The starting design is a 79-residue minibinder that lays its fourth strand alongside an exposed strand of the target, a cysteine dioxygenase from Gammaproteobacteria.

Target: MSGVSKLLYRFTAGRPCRLIHRHKNERYLERYWLGRVFGVTAYLHRFVARDADDWVHDHPWGWSVAIVLTGRYQEERLKWFDPAVGWTSVFRVLRAGRINIIRGQDFHRITDCQPETWTLFIHGPRRKGWGFLEKSEAVVCYYQPYDTAVSHQWHTRVPTGRNADRAPLPRAA

Starting binder: GKYPLFHGGREKELTTEQLKKLIKALEENPDKEEFQAHLHDDDDDNEEYESYTLIITKDQMKAAYKQAKKLLKESKKDQ

Folding the sequences together gives this model.
């Protein structure tokens, strides 16, 4: 575990914290509110498990940027998709110092992640709905809209990091 | 070279290596109603690579296999 991860963990103890779990209520992502200025919102994201998204998704904001602060993740990004024929994806690893620009129409997912990866995530104003391209083992994916009724003011309704059930800092083996 | 495969009413140009992968996928999935064939060029160590996935139904298998075999044979003559 890096010293940057320790500093971020301490800093985020006082920040509003939303826990995002995966299937079967497993830990996955911690989202920490940093602020909003002129419609631009910033979070810190802490990835706490290797578990990744099963399906690619788009985004409600016209643009967003993820800056990897420590750790790394692998991203699959759709380049082309036809539900009757197939698709083309680009896979890439994003390490500390890298910047990932994500437009609202881009479909992507995290396919692998080093636990204790922290990113700075910045996005613009909401411009549309968003959803997932669901796949099954034998069936072509189709778009499943996700209800985005979660308030853009979620940060006023959640505990701080120290008061949330967030993952503890890992110990070195 | 690249060799045109017609699938699902569309044309996609495949390399010799992609044709080999398609043939292998078809041979490994003879009883599936539908499956995905992943036709990426290689390689485990690249931090960035492109992947192409074909969706193949049972009704498409025989035509895809025959076509892929023919194209692979043509690609070997070009070597």
């Amino acid at each position: 575990m890096s010293g940057v991860s320790k500093l971020l963990y301490r800093f985020t103890a006082g920040r509003p914290c939303r826990l995002i779990h995966r299937h079967k209520n497993e830990r996955y992502l911690e989202r920490y509110w940093l602020g909003r200025v002129f419609g631009v919102t910033a979070y810190l994201h802490r990835f706490v498990a290797r578990d990744a998204d099963d399906w690619v998704h788009d985004h409600p904001w016209g643009w967003s940027v993820a800056i990897v602060l420590t750790g790394r993740y692998q991203e699959e990004r759709l380049k082309w998709f036809d539900p009757a024929v197939g698709w083309t994806s680009v896979f890439r690893v994003l390490r500390a110092g890298r910047i990932n620009i994500i437009r609202g129409q881009d479909f992507h997912r995290i396919t692998d992640c080093q636990p204790e990866t922290w990113t700075l995530f910045i996005h613009g104003p909401r411009r549309k709905g968003w959803g997932f391209l669901e796949k099954s083992e034998a069936v072509v994916c189709y778009y499943q809209p996700y209800d985005t009724a979660v308030s853009h003011q979620w940060h006023t309704r959640v505990p701080t990091g120290r008061n949330a059930d967030r993952a503890p800092l890992p110990r070195a083996a | 070279g690249k060799y045109p495969l017609f699938h699902g009413g569309r044309e996609k140009e495949l390399t010799t290596e992609q044709l080999k992968k398609l043939i292998k996928a078809l041979e490994e999935n003879p009883d599936k109603e539908e499956f995905q064939a992943h036709l990426h060029d290689d390689d485990d160590d690249n931090e960035e690579y492109e992947s192409y996935t074909l969706i193949i139904t049972k009704d498409q298998m025989k035509a895809a296999y025959k076509q892929a075999k023919k194209l692979l044979k043509e690609s070997k003559k070009d070597q």

Binder residues 49, 51, 53 and 55 form backbone hydrogen bonds with target Phe91, Ser89, Trp87 and Val85, respectively, joining the proteins like neighbouring strands in a sheet. All structures and binding effects here are computed, and none has been tested experimentally. Each candidate is compared with the reference, the best design so far.

## Candidate 1

Glu47 to Leu and Glu50 to Asp alter the binder's salt bridges to target Arg95 and Lys79, respectively. The modelled interface deteriorates sharply, leaving no reliable pose. Leucine cannot pair with a charge and aspartate has a shorter reach, so either could contribute.

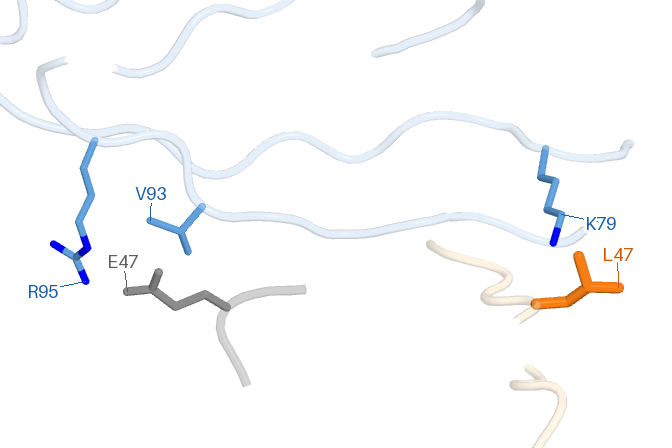
Glu47 to Leu, overlaid on the reference pose near target Lys79, Val93 and Arg95, with the old side chain gray, the new orange and the target blue. Each close-up shows one of several predicted models, with close polar atoms joined by dashes; only those that persist from model to model count as bonds in the text.

## Candidate 2

Tyr52 to Arg replaces a ring lying against target Trp80 and Trp87, while Leu54 to Val shortens a residue grazing target Val85. The predicted effect is strongly negative, and the binder's placement becomes uncertain. Lost aromatic packing is one possible cause.

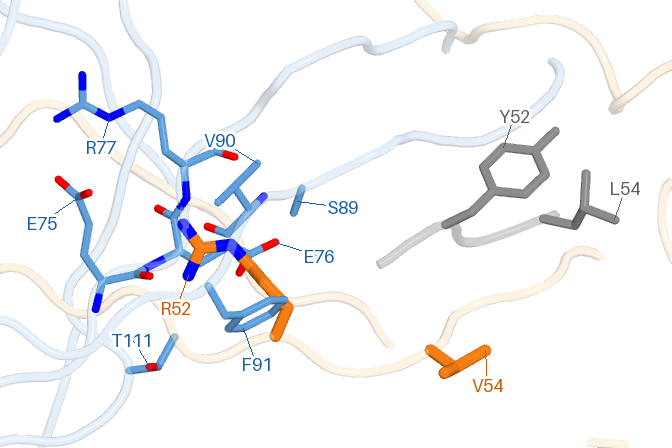
Tyr52 to Arg and Leu54 to Val, overlaid on the reference pose near target Arg77, Ser89 and Phe91.

## Candidate 3

Glu48 to Trp enlarges a residue touching target Val90 and Arg92, and Glu50 to Ala removes the salt bridge to target Lys79. The pair is predicted to weaken binding greatly. No dependable pose emerges, although tryptophan may be too bulky here.

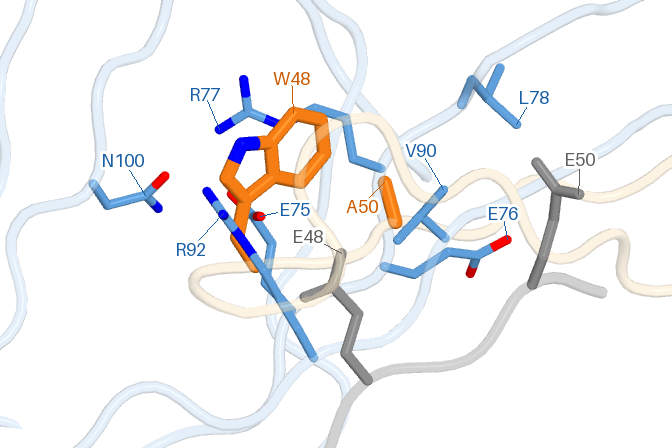
Glu48 to Trp and Glu50 to Ala, overlaid on the reference pose near target Val90 and Arg92.

## Candidate 4

Glu50 to Ile replaces the glutamate that pairs with target Lys79 and rests on Thr88. The modelled interface improves, and this becomes the reference. Ile50 only brushes target Thr88, Ser89 and Val90, while binder Arg10 and Ile55 lose their packing on Val85 and Trp87, respectively. The contacts do not explain the gain, but β-branched isoleucine favors strands and may steady this one.

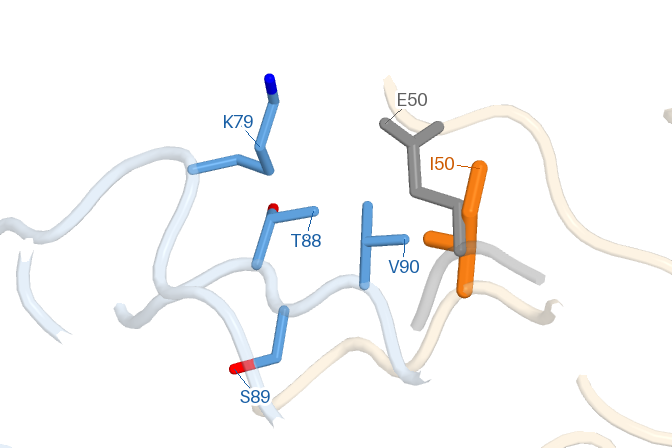
Glu50 to Ile, with target Lys79, Thr88, Ser89 and Val90.

## Candidate 5

Gln36 to Trp changes a third-strand residue that touches target Trp87 and hydrogen-bonds to the Ser136 backbone. Ile50 to Phe enlarges the light contact near target Thr88. Together they are predicted to be highly deleterious. The pose is unresolved, perhaps because a large ring crowds the interface.

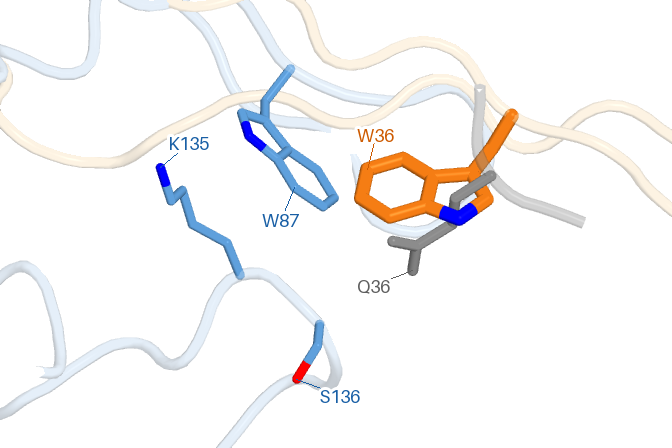
Gln36 to Trp, overlaid on the reference pose near target Trp87, Lys135 and Ser136.

## Candidate 6

Tyr52 to His shrinks a ring that now rests on target Thr88. The modelled interface deteriorates markedly, with no trustworthy pose. Histidine may pack less well in this setting.

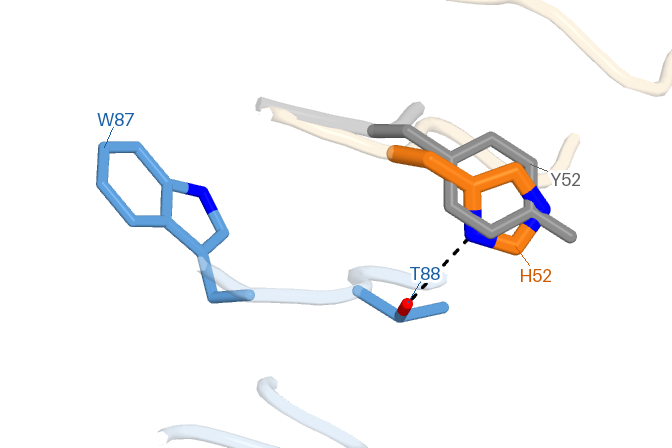
Tyr52 to His, with target Trp87 and Thr88.

## Candidate 7

Lys12 to Arg alters a second-strand residue skimming target Trp80 and Val85, and Tyr49 to Ala removes the ring lying on target Phe91. The predicted effect is heavily negative. The binder finds no clear placement, plausibly because alanine leaves Phe91 uncovered.

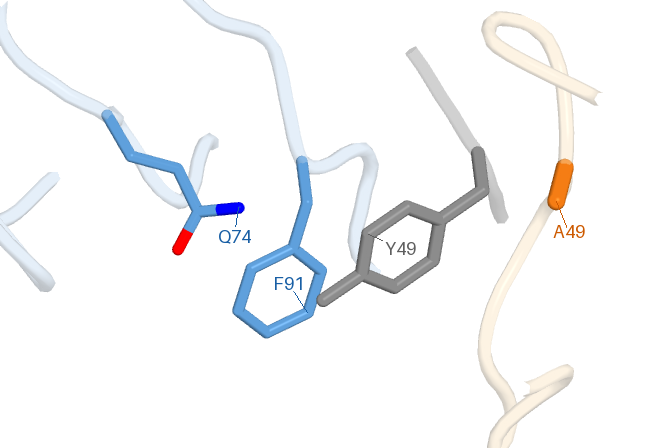
Tyr49 to Ala, overlaid on the reference pose near target Gln74 and Phe91.

## Candidate 8

Glu48 to Leu removes the charge beside target Val90 and Arg92, while Tyr49 to Ser trims the side chain on target Phe91. These mutations are predicted to weaken binding severely, and no convincing pose results. Again, a small residue may cover Phe91 poorly.

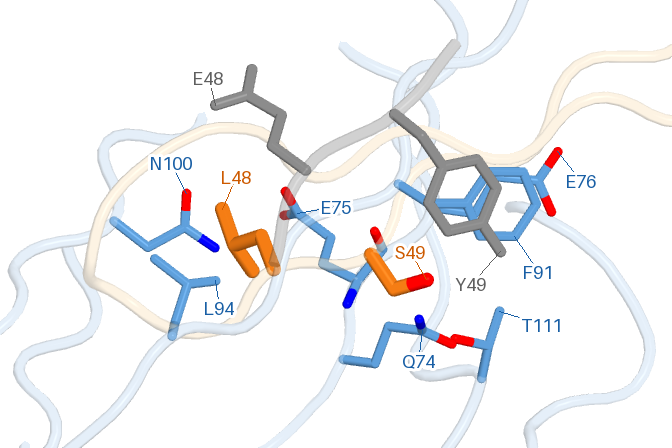
Tyr49 to Ser and Glu48 to Leu, overlaid on the reference pose near target Gln74 and Phe91.

## Candidate 9

Tyr52 to Gln replaces the ring on target Thr88, and Leu54 to Arg adds charge at the slight contact with target Val85. The modelled interface deteriorates badly. Without a reliable pose, neither flexible, polar replacement can be singled out.

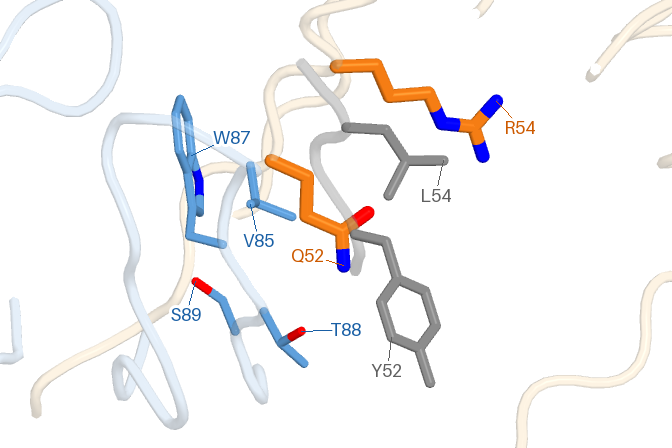
Tyr52 to Gln and Leu54 to Arg, overlaid on the reference pose near target Val85, Trp87 and Thr88.

## Candidate 10

Tyr49 to Arg swaps the ring against target Phe91 for a long, charged chain. This is predicted to be very deleterious, leaving the pose in doubt. Arginine's flexibility may be costly with these neighbours.

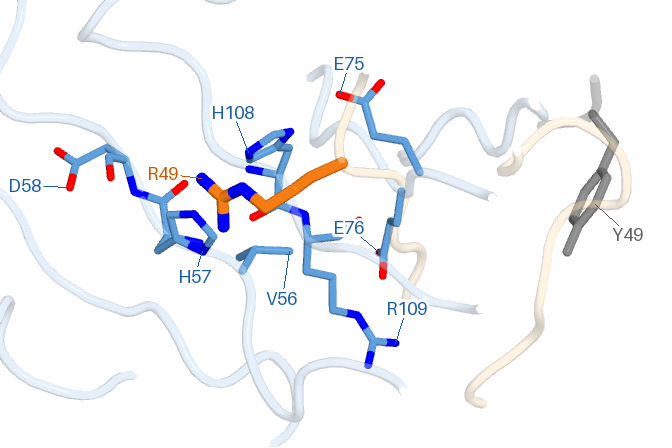
Tyr49 to Arg, overlaid on the reference pose near target His57, Glu75 and Glu76.

## Candidate 11

Ser51 to Val changes a residue that pairs with the backbone of target Ser89 and touches Phe91. The predicted effect is strongly negative, with no settled pose. Valine usually suits strands, and the contacts offer no explanation.

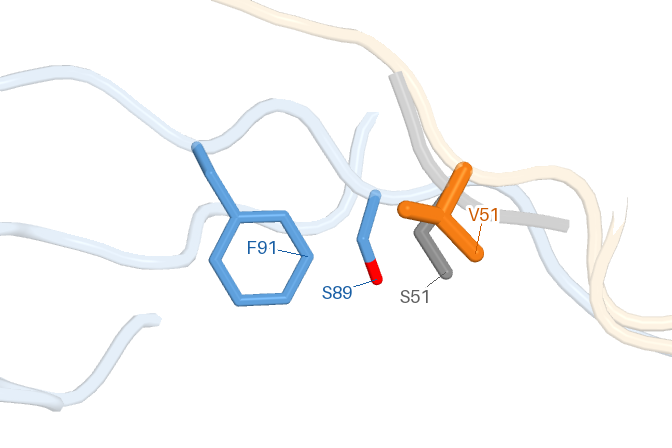
Ser51 to Val, with target Ser89 and Phe91.

## Candidate 12

His7 to Tyr alters a first-strand residue grazing target Val85. Thr53 to Lys replaces one that packs on target Trp87 and hydrogen-bonds to it, partly through the backbone. The pair is predicted to weaken binding greatly. Placement is uncertain, possibly because lysine cannot reproduce threonine's compact, polar fit.

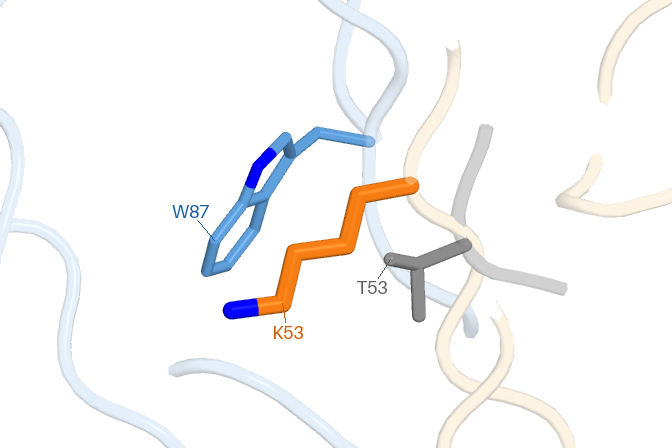
Thr53 to Lys, with target Trp87.

## Candidate 13

Tyr49 to Arg and Tyr52 to His together replace the rings on target Phe91 and Thr88. The modelled interface improves, making this the reference. Arg49 keeps its backbone pairing and packing with Phe91 and hydrogen-bonds to target Gln74, while His52 both packs on and hydrogen-bonds to Thr88. Binder Lys12 settles against target Trp80, and binder Gln36 leaves Trp87.

Each mutation alone was highly unfavorable in the same background. Together they may permit a slight repositioning that satisfies both polar groups.

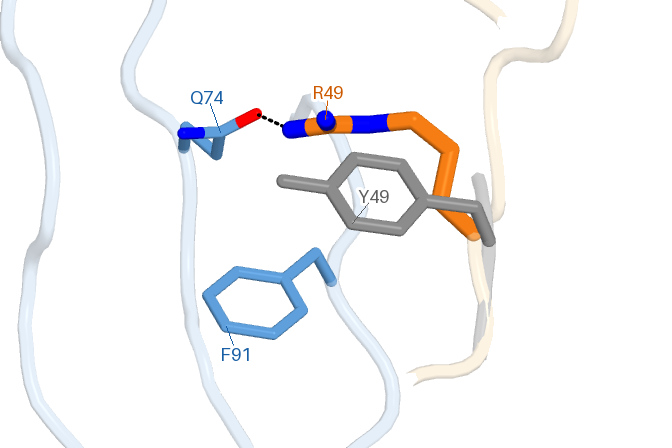
Tyr49 to Arg, with target Gln74 and Phe91.

## Candidate 14

Lys12 to Ile changes the residue on target Trp80, and Ser51 to Val revisits the one contacting target Ser89 and Phe91. The combination is predicted to be beneficial and is carried forward. Both keep their contacts, binder Gln36 packs on target Glu137, and binder His38 hydrogen-bonds to it, although Arg49 loses its bond to Gln74. Nonpolar side chains plausibly suit the two aromatic rings, but valine's earlier result suggests that it depends on its surroundings.

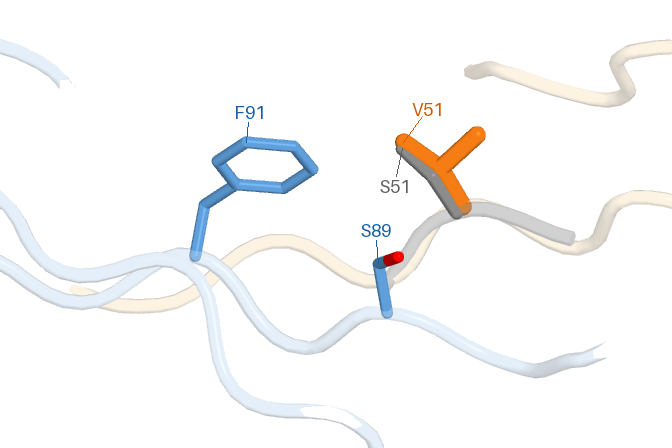
Ser51 to Val, with target Ser89 and Phe91.

## Candidate 15

His52 to Ser shortens the side chain that packs on and hydrogen-bonds to target Thr88. The modelled interface deteriorates steeply and lacks a credible pose. Serine may be too short to do both jobs.

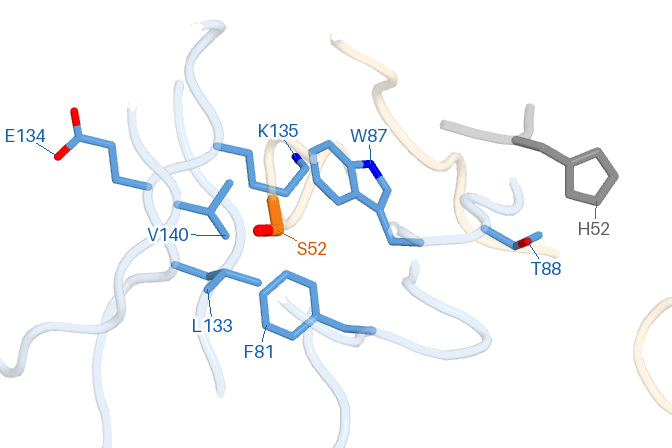
His52 to Ser, overlaid on the reference pose near target Trp87 and Thr88.

## Candidate 16

Glu34 to Ser changes a third-strand residue with no persistent target contact, and Arg49 to Tyr restores the ring on target Phe91. The pair is predicted to be roughly neutral, so the reference stands. Ser34 makes no lasting contact either, and Tyr49 preserves the backbone pairing and packing. In this background, either large side chain seems able to cover Phe91.

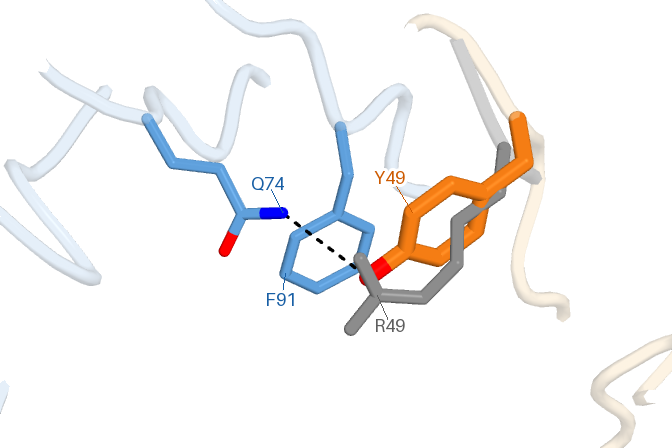
Arg49 to Tyr, with target Gln74 and Phe91.

## Candidate 17

His52 to Tyr restores the original residue where histidine hydrogen-bonds to target Thr88. This is predicted to weaken binding substantially. Tyr52 still packs on Thr88 but loses the hydrogen bond. The binder's contacts from Ile12 to Trp80 and from Gln36 and His38 to Glu137 also disappear, although Arg10 regains target Val85 and Arg49 regains Gln74. Histidine may now help position the wider interface.

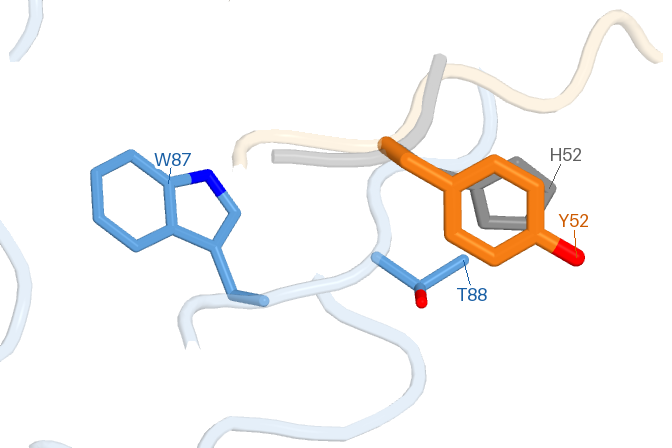
His52 to Tyr, with target Trp87 and Thr88.

## Candidate 18

Glu48 to Leu changes the residue on target Val90, and Leu54 to Val shortens one skimming target Val85 and Gly86. The predicted effect is about neutral, and neither is kept. Leu48 touches both Val90 and target Arg92, Val54 still grazes Val85, and binder Arg10 packs on Val85. This tolerance hints that their partner mutations drove the losses in candidates 2 and 8, though the backgrounds differ.

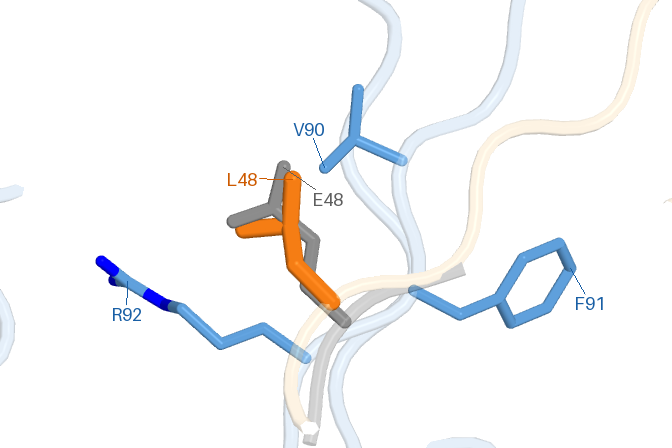
Glu48 to Leu, with target Val90, Phe91 and Arg92.

## What the target wants

The best design is candidate 14, which carries Ile12, Arg49, Ile50, Val51 and His52. Its interface is modelled confidently, and it is predicted to bind far better than the start.

Final binder: GKYPLFHGGREIELTTEQLKKLIKALEENPDKEEFQAHLHDDDDDNEERIVHTLIITKDQMKAAYKQAKKLLKESKKDQ

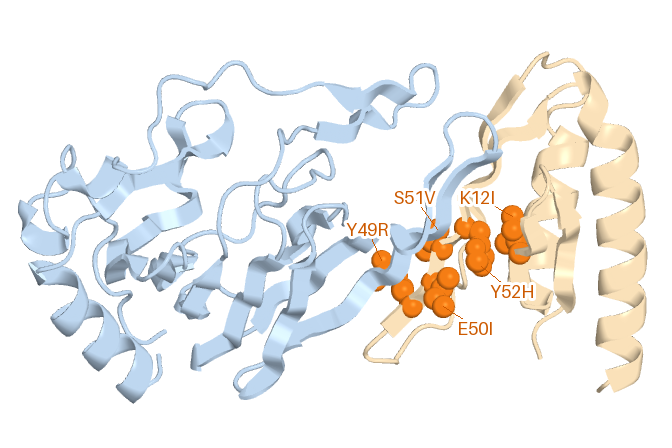
The final complex, with the target pale blue, the binder pale orange and side chains that differ from the start as orange spheres.

The predictions favor a strand whose positions 49, 51, 53 and 55 pair with the target backbone from Phe91 to Val85. Along it, they favor a large side chain at binder position 49, arginine or tyrosine, to cover Phe91, isoleucine at 50, and a histidine at 52 that hydrogen-bonds to Thr88. Val51 against Phe91 and Ile12 against Trp80 are favored as a pair. Binder Thr53 and Ile55 supply compact packing on Trp87 and Val85, while Gln36 and His38 engage the target loop at Ser136 and Glu137, and Glu47 forms a salt bridge with target Arg98.

Binder positions 34, 48 and 54 appear to tolerate modest changes. The predictions discourage small residues at 49 or 52 and, less certainly because those mutations came in pairs, large rings at 36, 48 or 50 and lysine at 53. Above all, they favor judging mutations in combination: Arg49, Val51 and His52 each looked deleterious alone, yet all belong to the best design.